Client: A glutamate sits beside an isoleucine on the strands of my target, an N-acetyltransferase domain-containing protein, putting a charge next to nonpolar surface.

The target is: MVRLERLRPDHADALLAFERENRAYFARTVPDRGDTFFTPDGFAARLRSLLTEQGLGVCHFHVLIDDEDRLIGRVNLMDVEDGSAELGYRVGESAAGKGVATAAVGAMCELAARAYGLSALTAITTLDNLASRTVLERNAFTPTGELTVDSRPGIAYRRAL

The starting minibinder is: SKRAEKRRKSREKRIFKELKRKFYVLEHDLKEQIKRSGGKRSSALKSELSRLEKSFRELKKLYEAGRKIPESLKNKAYASYEKQAKKNYAALQ

Computed backbone of the complex, before any changes:
């Protein structure tokens, strides 16, 4: 139904359009990236930085593509260290509430083990983000403790791969 | 309290990891520029890289020792890394 594609330079236009389209939607739950990010030059500089990070193996970035070849989300592994990485994802508003995030995180867990040789993933969200907590728990992540996320109560999760 | 200290350490961990990602990109880009340069430009780039490496080592030592990283040091790192990122982007186009 959906597939992950490792971030490439030719994703630039579709990814910028996706981020622009969903800017207000994502700002409801996470801090806005700021105006510079959404300009062509600002985005190009950011994309180059992301491609460098993944080329060094410190992060692995992916876009989520649907059956109609539309870019509908992002699924990333950040801060690779000692066989572990932190999972982050976002799914566009038009694809929300359709099981897409659950499927995408499941695919990322498989890819993380098989392609990147990781042994565990972690994740963090706010306590009141019930959608994200449900997605993580459906993918066998279990709570590891509470913390503060963006000045709000949050929770950390971990899954063995 | 223990809960407040745990929240502080968690926040510092996230900040340090972000600065580390930025540092790795800057380090890579400066080394690429050094490989492509010669003479006075190469020496200037090596000095920039050395200062960046020294600054990051200070952050890393404090973080790994479990010590609080001063806010002024975090702020200086963010500002200097942003400035270097803009310079690297312009140079590597």

How do they meet?

Consultant: Every structure and effect I describe is computed, and none rests on a binding measurement. That glutamate is the target's Glu86. The binder's first helix runs past it, from target Leu147 and Ile124, over the loop residues Asp79 and Glu81, to a target helix bearing Arg48 and Thr52. The binder's third helix also reaches that helix.

Client: What do S10F in the first helix and Y89E in the third do together?

Consultant: Predicted affinity is much higher, and this variant becomes the baseline. Binder Ser10 touches target Leu147, while the larger Phe10 also covers Ile124. Binder Tyr89 rests against target Ala44, Ala45 and Arg48; Glu89 keeps Ala45 and forms a salt bridge with Arg48. Binder Arg21 also picks up target Met78. Both replacements look chemically suitable, but their shares cannot be separated here.

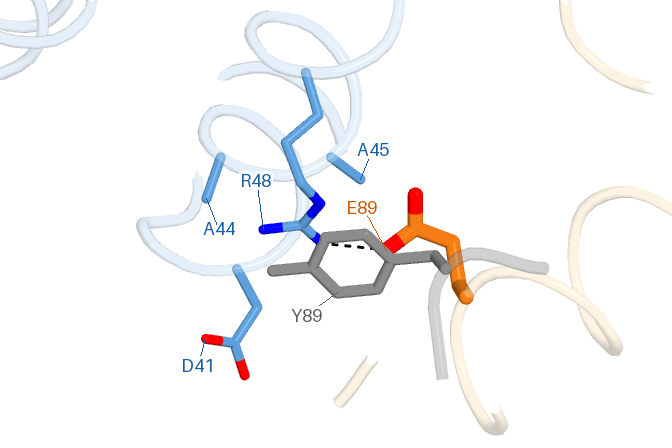
Y89E near target Asp41, Ala44, Ala45 and Arg48, with the old side chain gray, the new one orange and target residues blue. The close-ups each come from a single predicted structure, whose polar contacts are dashed; the description keeps to bonds found in a majority of the models.

Client: What about R14L, a turn along from Phe10?

Consultant: The modelled interaction gets much weaker. Binder Arg14 forms a salt bridge with target Glu86, which leucine cannot do. The variant has no reliable docked structure, so blaming the lost charge is an inference.

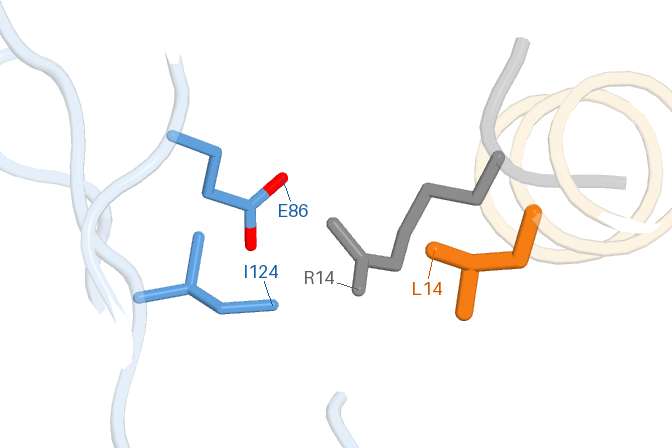
R14L with target Glu86 and Ile124.

Client: And an aromatic residue there, R14Y?

Consultant: That is predicted to be strongly deleterious. Tyr14 gives up the pairing with target Glu86 and finds no lasting contact in exchange. Its hydroxyl apparently cannot stand in for a positive charge.

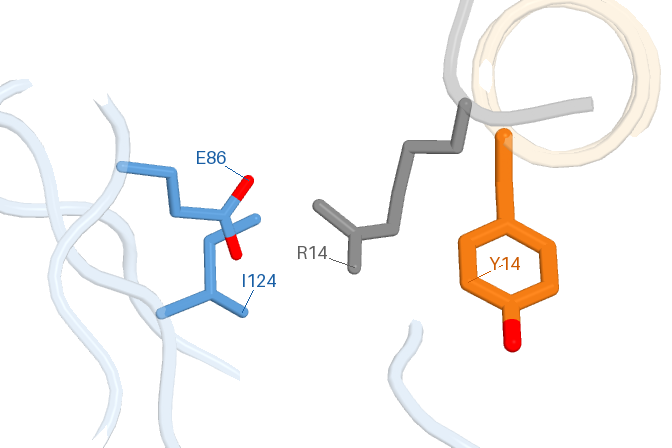
R14Y beside target Glu86 and Ile124.

Client: How does H28V fare, farther along that helix?

Consultant: It is predicted to bind far more weakly. Binder His28 lies against target Thr52, and Val28 touches both Thr52 and Leu56. Elsewhere, binder Arg7 reaches target Leu147, while binder Lys17 and Arg21 gain salt bridges to target Glu81 and Glu53, respectively. These added contacts do not explain the loss.

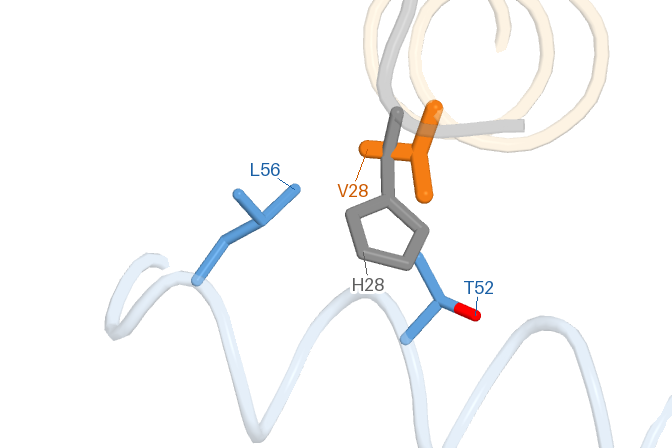
H28V with target Thr52 and Leu56.

Client: Suppose K17Y is paired with D29A, both in the first helix.

Consultant: The predicted effect is strongly negative. Like Lys17, binder Tyr17 leans on target Asp79, and it adds contact and a hydrogen bond with Glu81. Binder Asp29 only grazes target Thr52, and Ala29 has no stable partner. Removing a positive charge near the acidic loop may hurt, but either replacement could be responsible.

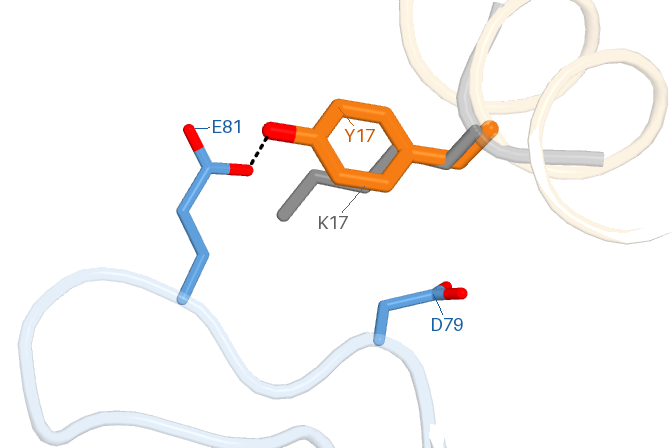
K17Y near target Asp79 and Glu81.

Client: What happens with E89F in the third helix?

Consultant: Predicted affinity is lower. Phe89 sits against target Ala44, Ala45 and Arg48, as the original tyrosine does, but lacks Glu89's salt bridge. This suggests that matching Arg48's charge is worth more than covering it with a ring.

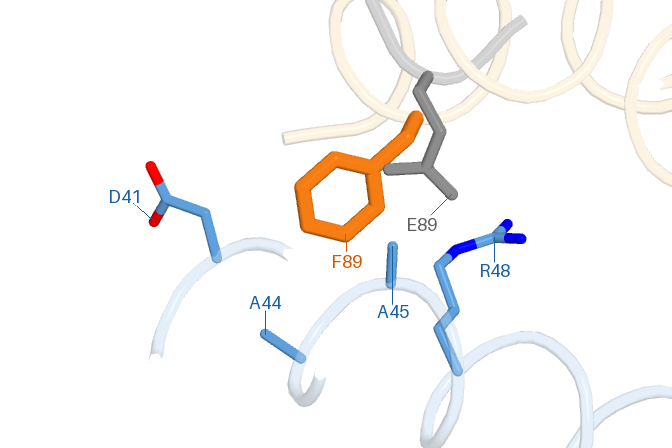
E89F among target Asp41, Ala44, Ala45 and Arg48.

Client: What does K17T do alone?

Consultant: The modelled interaction gets weaker. Thr17 still touches target Asp79, but nearby binder Arg21 changes partners. It loses target Met78 and the Asp79 salt bridge, gains Cys59 and a bridge to Glu53, and approaches the like-charged Arg46. The cost may therefore come through the neighbour.

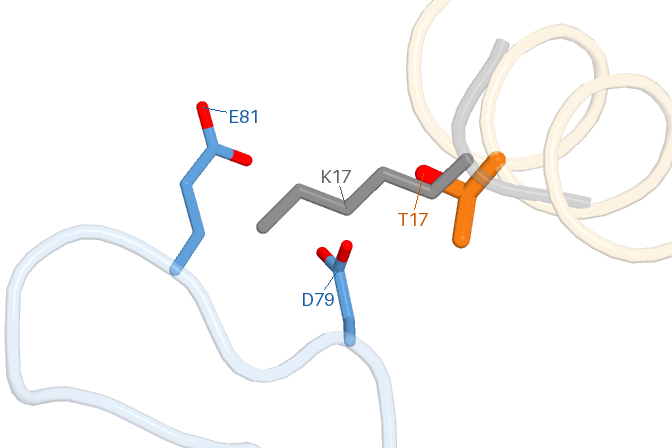
K17T with target Asp79 and Glu81.

Client: And K17Y combined with E89Y?

Consultant: This variant is predicted to bind more weakly. Binder Tyr17 keeps target Asp79 and hydrogen-bonds to Glu81, while binder Tyr89 retains Ala45 without the bridge to Arg48. That loss echoes E89F, though the pair leaves each replacement's role unresolved.

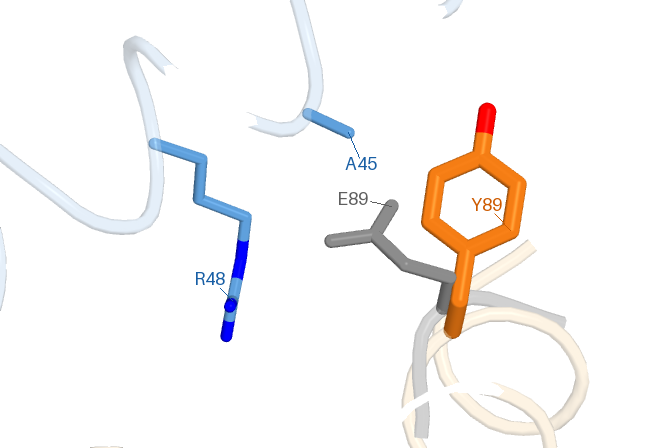
E89Y beside target Ala45 and Arg48.

Client: How about K17Q?

Consultant: It is predicted to be neutral, so the baseline keeps Lys17. Glutamine rests on target Asp79 as lysine does. A positive charge thus seems dispensable here, and a long, flexible polar side chain may fit better than short, branched threonine.

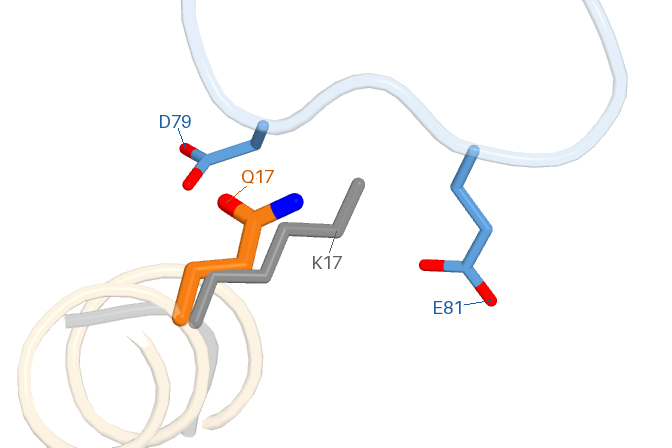
K17Q near target Asp79 and Glu81.

Client: What of K17Y with R21L, a helical turn apart?

Consultant: Predicted affinity is far lower. In the baseline, binder Lys17 touches target Asp79, while Arg21 lies across Glu53, Met78 and Asp79, forming a salt bridge with the last. The variant cannot be placed with confidence. Losing that arginine is a plausible cause, but R21L is not tested alone.

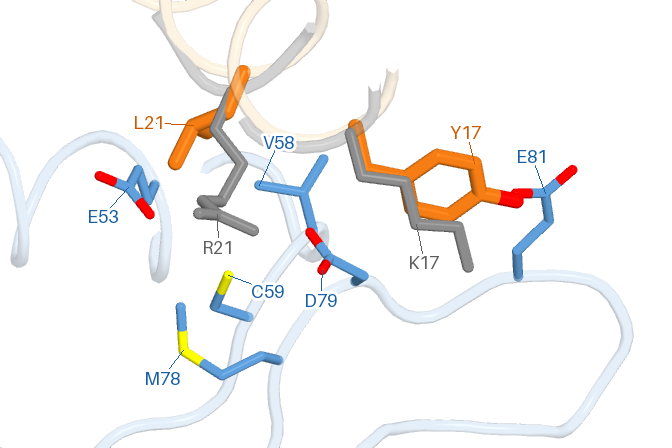
R21L and K17Y laid onto the earlier design's pose, with target Glu53, Val58, Cys59, Met78, Asp79 and Glu81.

Client: Near the start of the first helix, what does R7N do?

Consultant: It is predicted to bind more tightly, so Asn7 joins Phe10 and Glu89 in the baseline. Binder Arg7 has no consistent contact. Asn7 settles against target Leu147 and Thr148 and hydrogen-bonds to Thr148, including its backbone. A short amide, able to donate and accept hydrogen bonds, seems well matched to this strand.

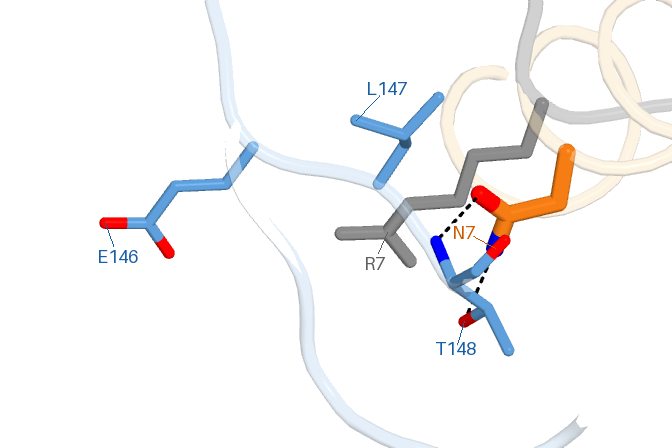
R7N with target Glu146, Leu147 and Thr148.

Client: And the same replacement at position 14, R14N?

Consultant: There the predicted effect is negative. Asn14 loses the salt bridge to target Glu86 and holds nothing else, probably because it lacks both arginine's reach and its charge.

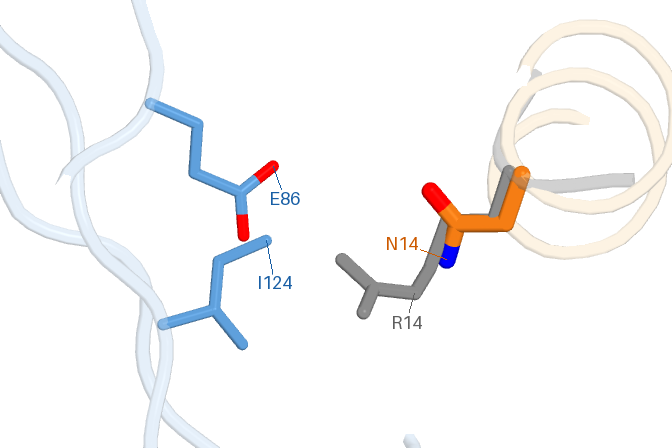
R14N near target Glu86 and Ile124.

Client: What about F10I with L92V, near the binder's end?

Consultant: The modelled interaction gets much weaker. Binder Ile10 keeps target Leu147 but misses Ile124, and binder Asn7 loses its hydrogen bonds to Thr148. Binder Val92 sits against target Arg48, which Leu92 only brushes. The lost contacts point toward position 10, although L92V may contribute.

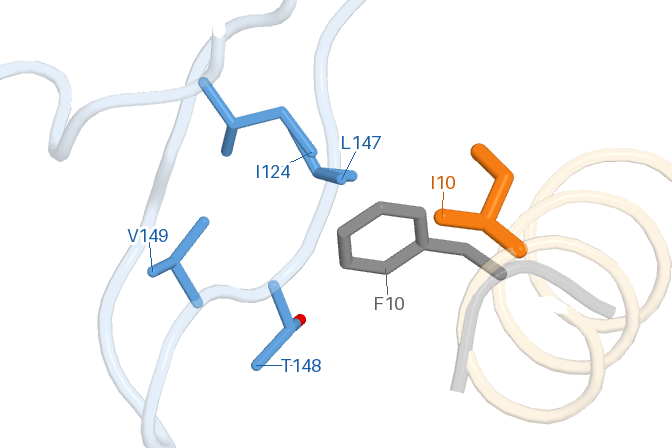
F10I with target Ile124, Leu147, Thr148 and Val149.

Client: How do V25F and L92E fare together?

Consultant: They are predicted to be strongly deleterious. Binder Val25, in the first helix, nestles among target Ser49, Thr52 and Glu53, while Leu92 skims Arg48. Phenylalanine might crowd the valine's spot, but with paired replacements and no dependable model of the complex, the cause stays open.

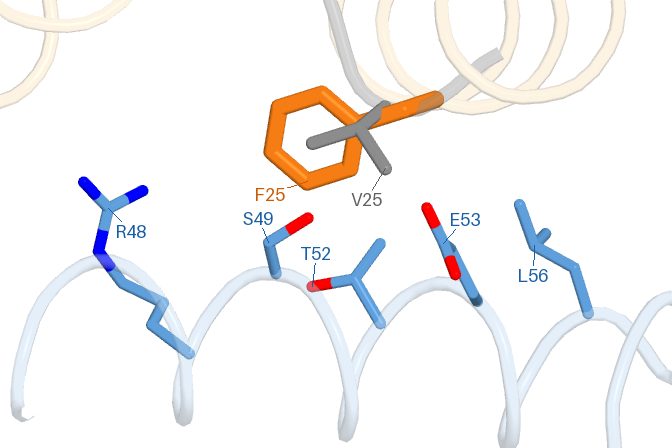
V25F among target Arg48, Ser49, Thr52, Glu53 and Leu56.

Client: What does F23Y do in the first helix?

Consultant: Predicted affinity is essentially unchanged, and Phe23 stays. Neither ring engages the target persistently, so the added hydroxyl presumably has little to act on.

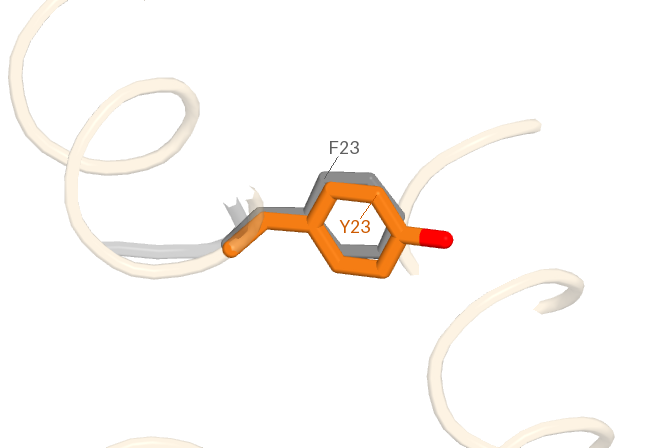
F23Y, with no target residue close enough to draw.

Client: And F10T by itself?

Consultant: That variant is predicted to bind far more weakly. Thr10 touches target Leu147 but no longer Ile124, and binder Asn7 loses its hydrogen bond to the Thr148 backbone. This single replacement suggests that the phenyl ring both covers the nonpolar patch and helps hold Asn7 in place.

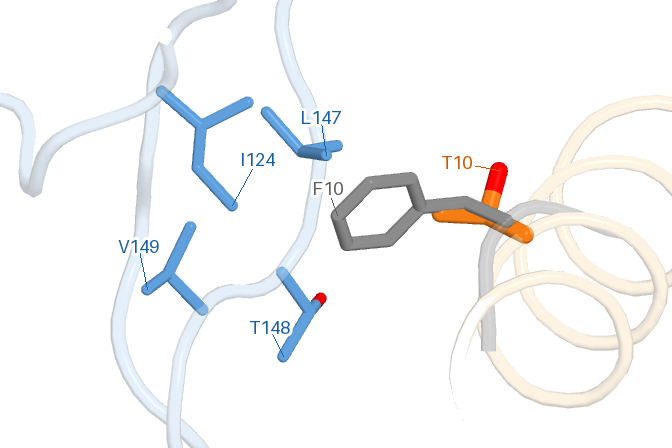
F10T beside target Ile124, Leu147, Thr148 and Val149.

Client: Which design comes out best overall?

Consultant: The one carrying R7N, S10F and Y89E, with a confidently modelled interface and much higher predicted affinity than the start.

Its sequence is: SKRAEKNRKFREKRIFKELKRKFYVLEHDLKEQIKRSGGKRSSALKSELSRLEKSFRELKKLYEAGRKIPESLKNKAYASYEKQAKKNEAALQ

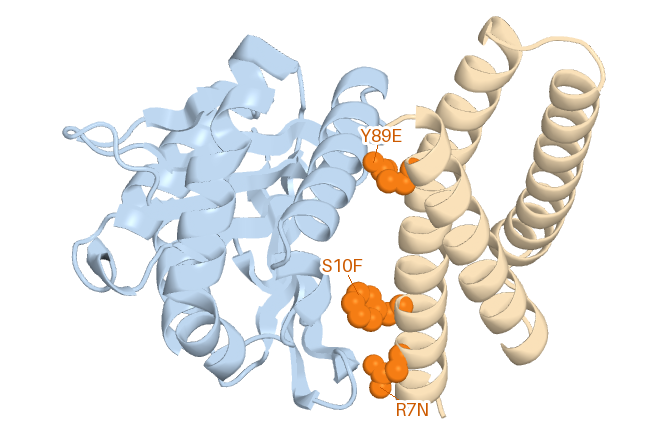
The whole final complex, with the target pale blue, the binder pale orange and side chains that differ from the start as orange spheres.

Client: So what does this target want from a binder?

Consultant: At the strands, the predictions favor a small amide at binder position 7 for target Thr148, an aromatic ring at 10 spanning Ile124 and Leu147, and arginine at 14 for Glu86. At the acidic loop, they favor lysine or glutamine at binder position 17, and probably arginine at 21. Along the target helix, they favor glutamate at binder position 89 for Arg48 and histidine over valine at 28. Binder Val25 and Asp29, which also pairs with target Arg48 in the final model, seem worth keeping, though neither is replaced alone.

The predictions argue against removing the charges at binder positions 14 and 89, shrinking the ring at 10, or putting threonine at 17. They also caution against judging by added contacts, since a variant can touch more target residues and still have lower predicted affinity.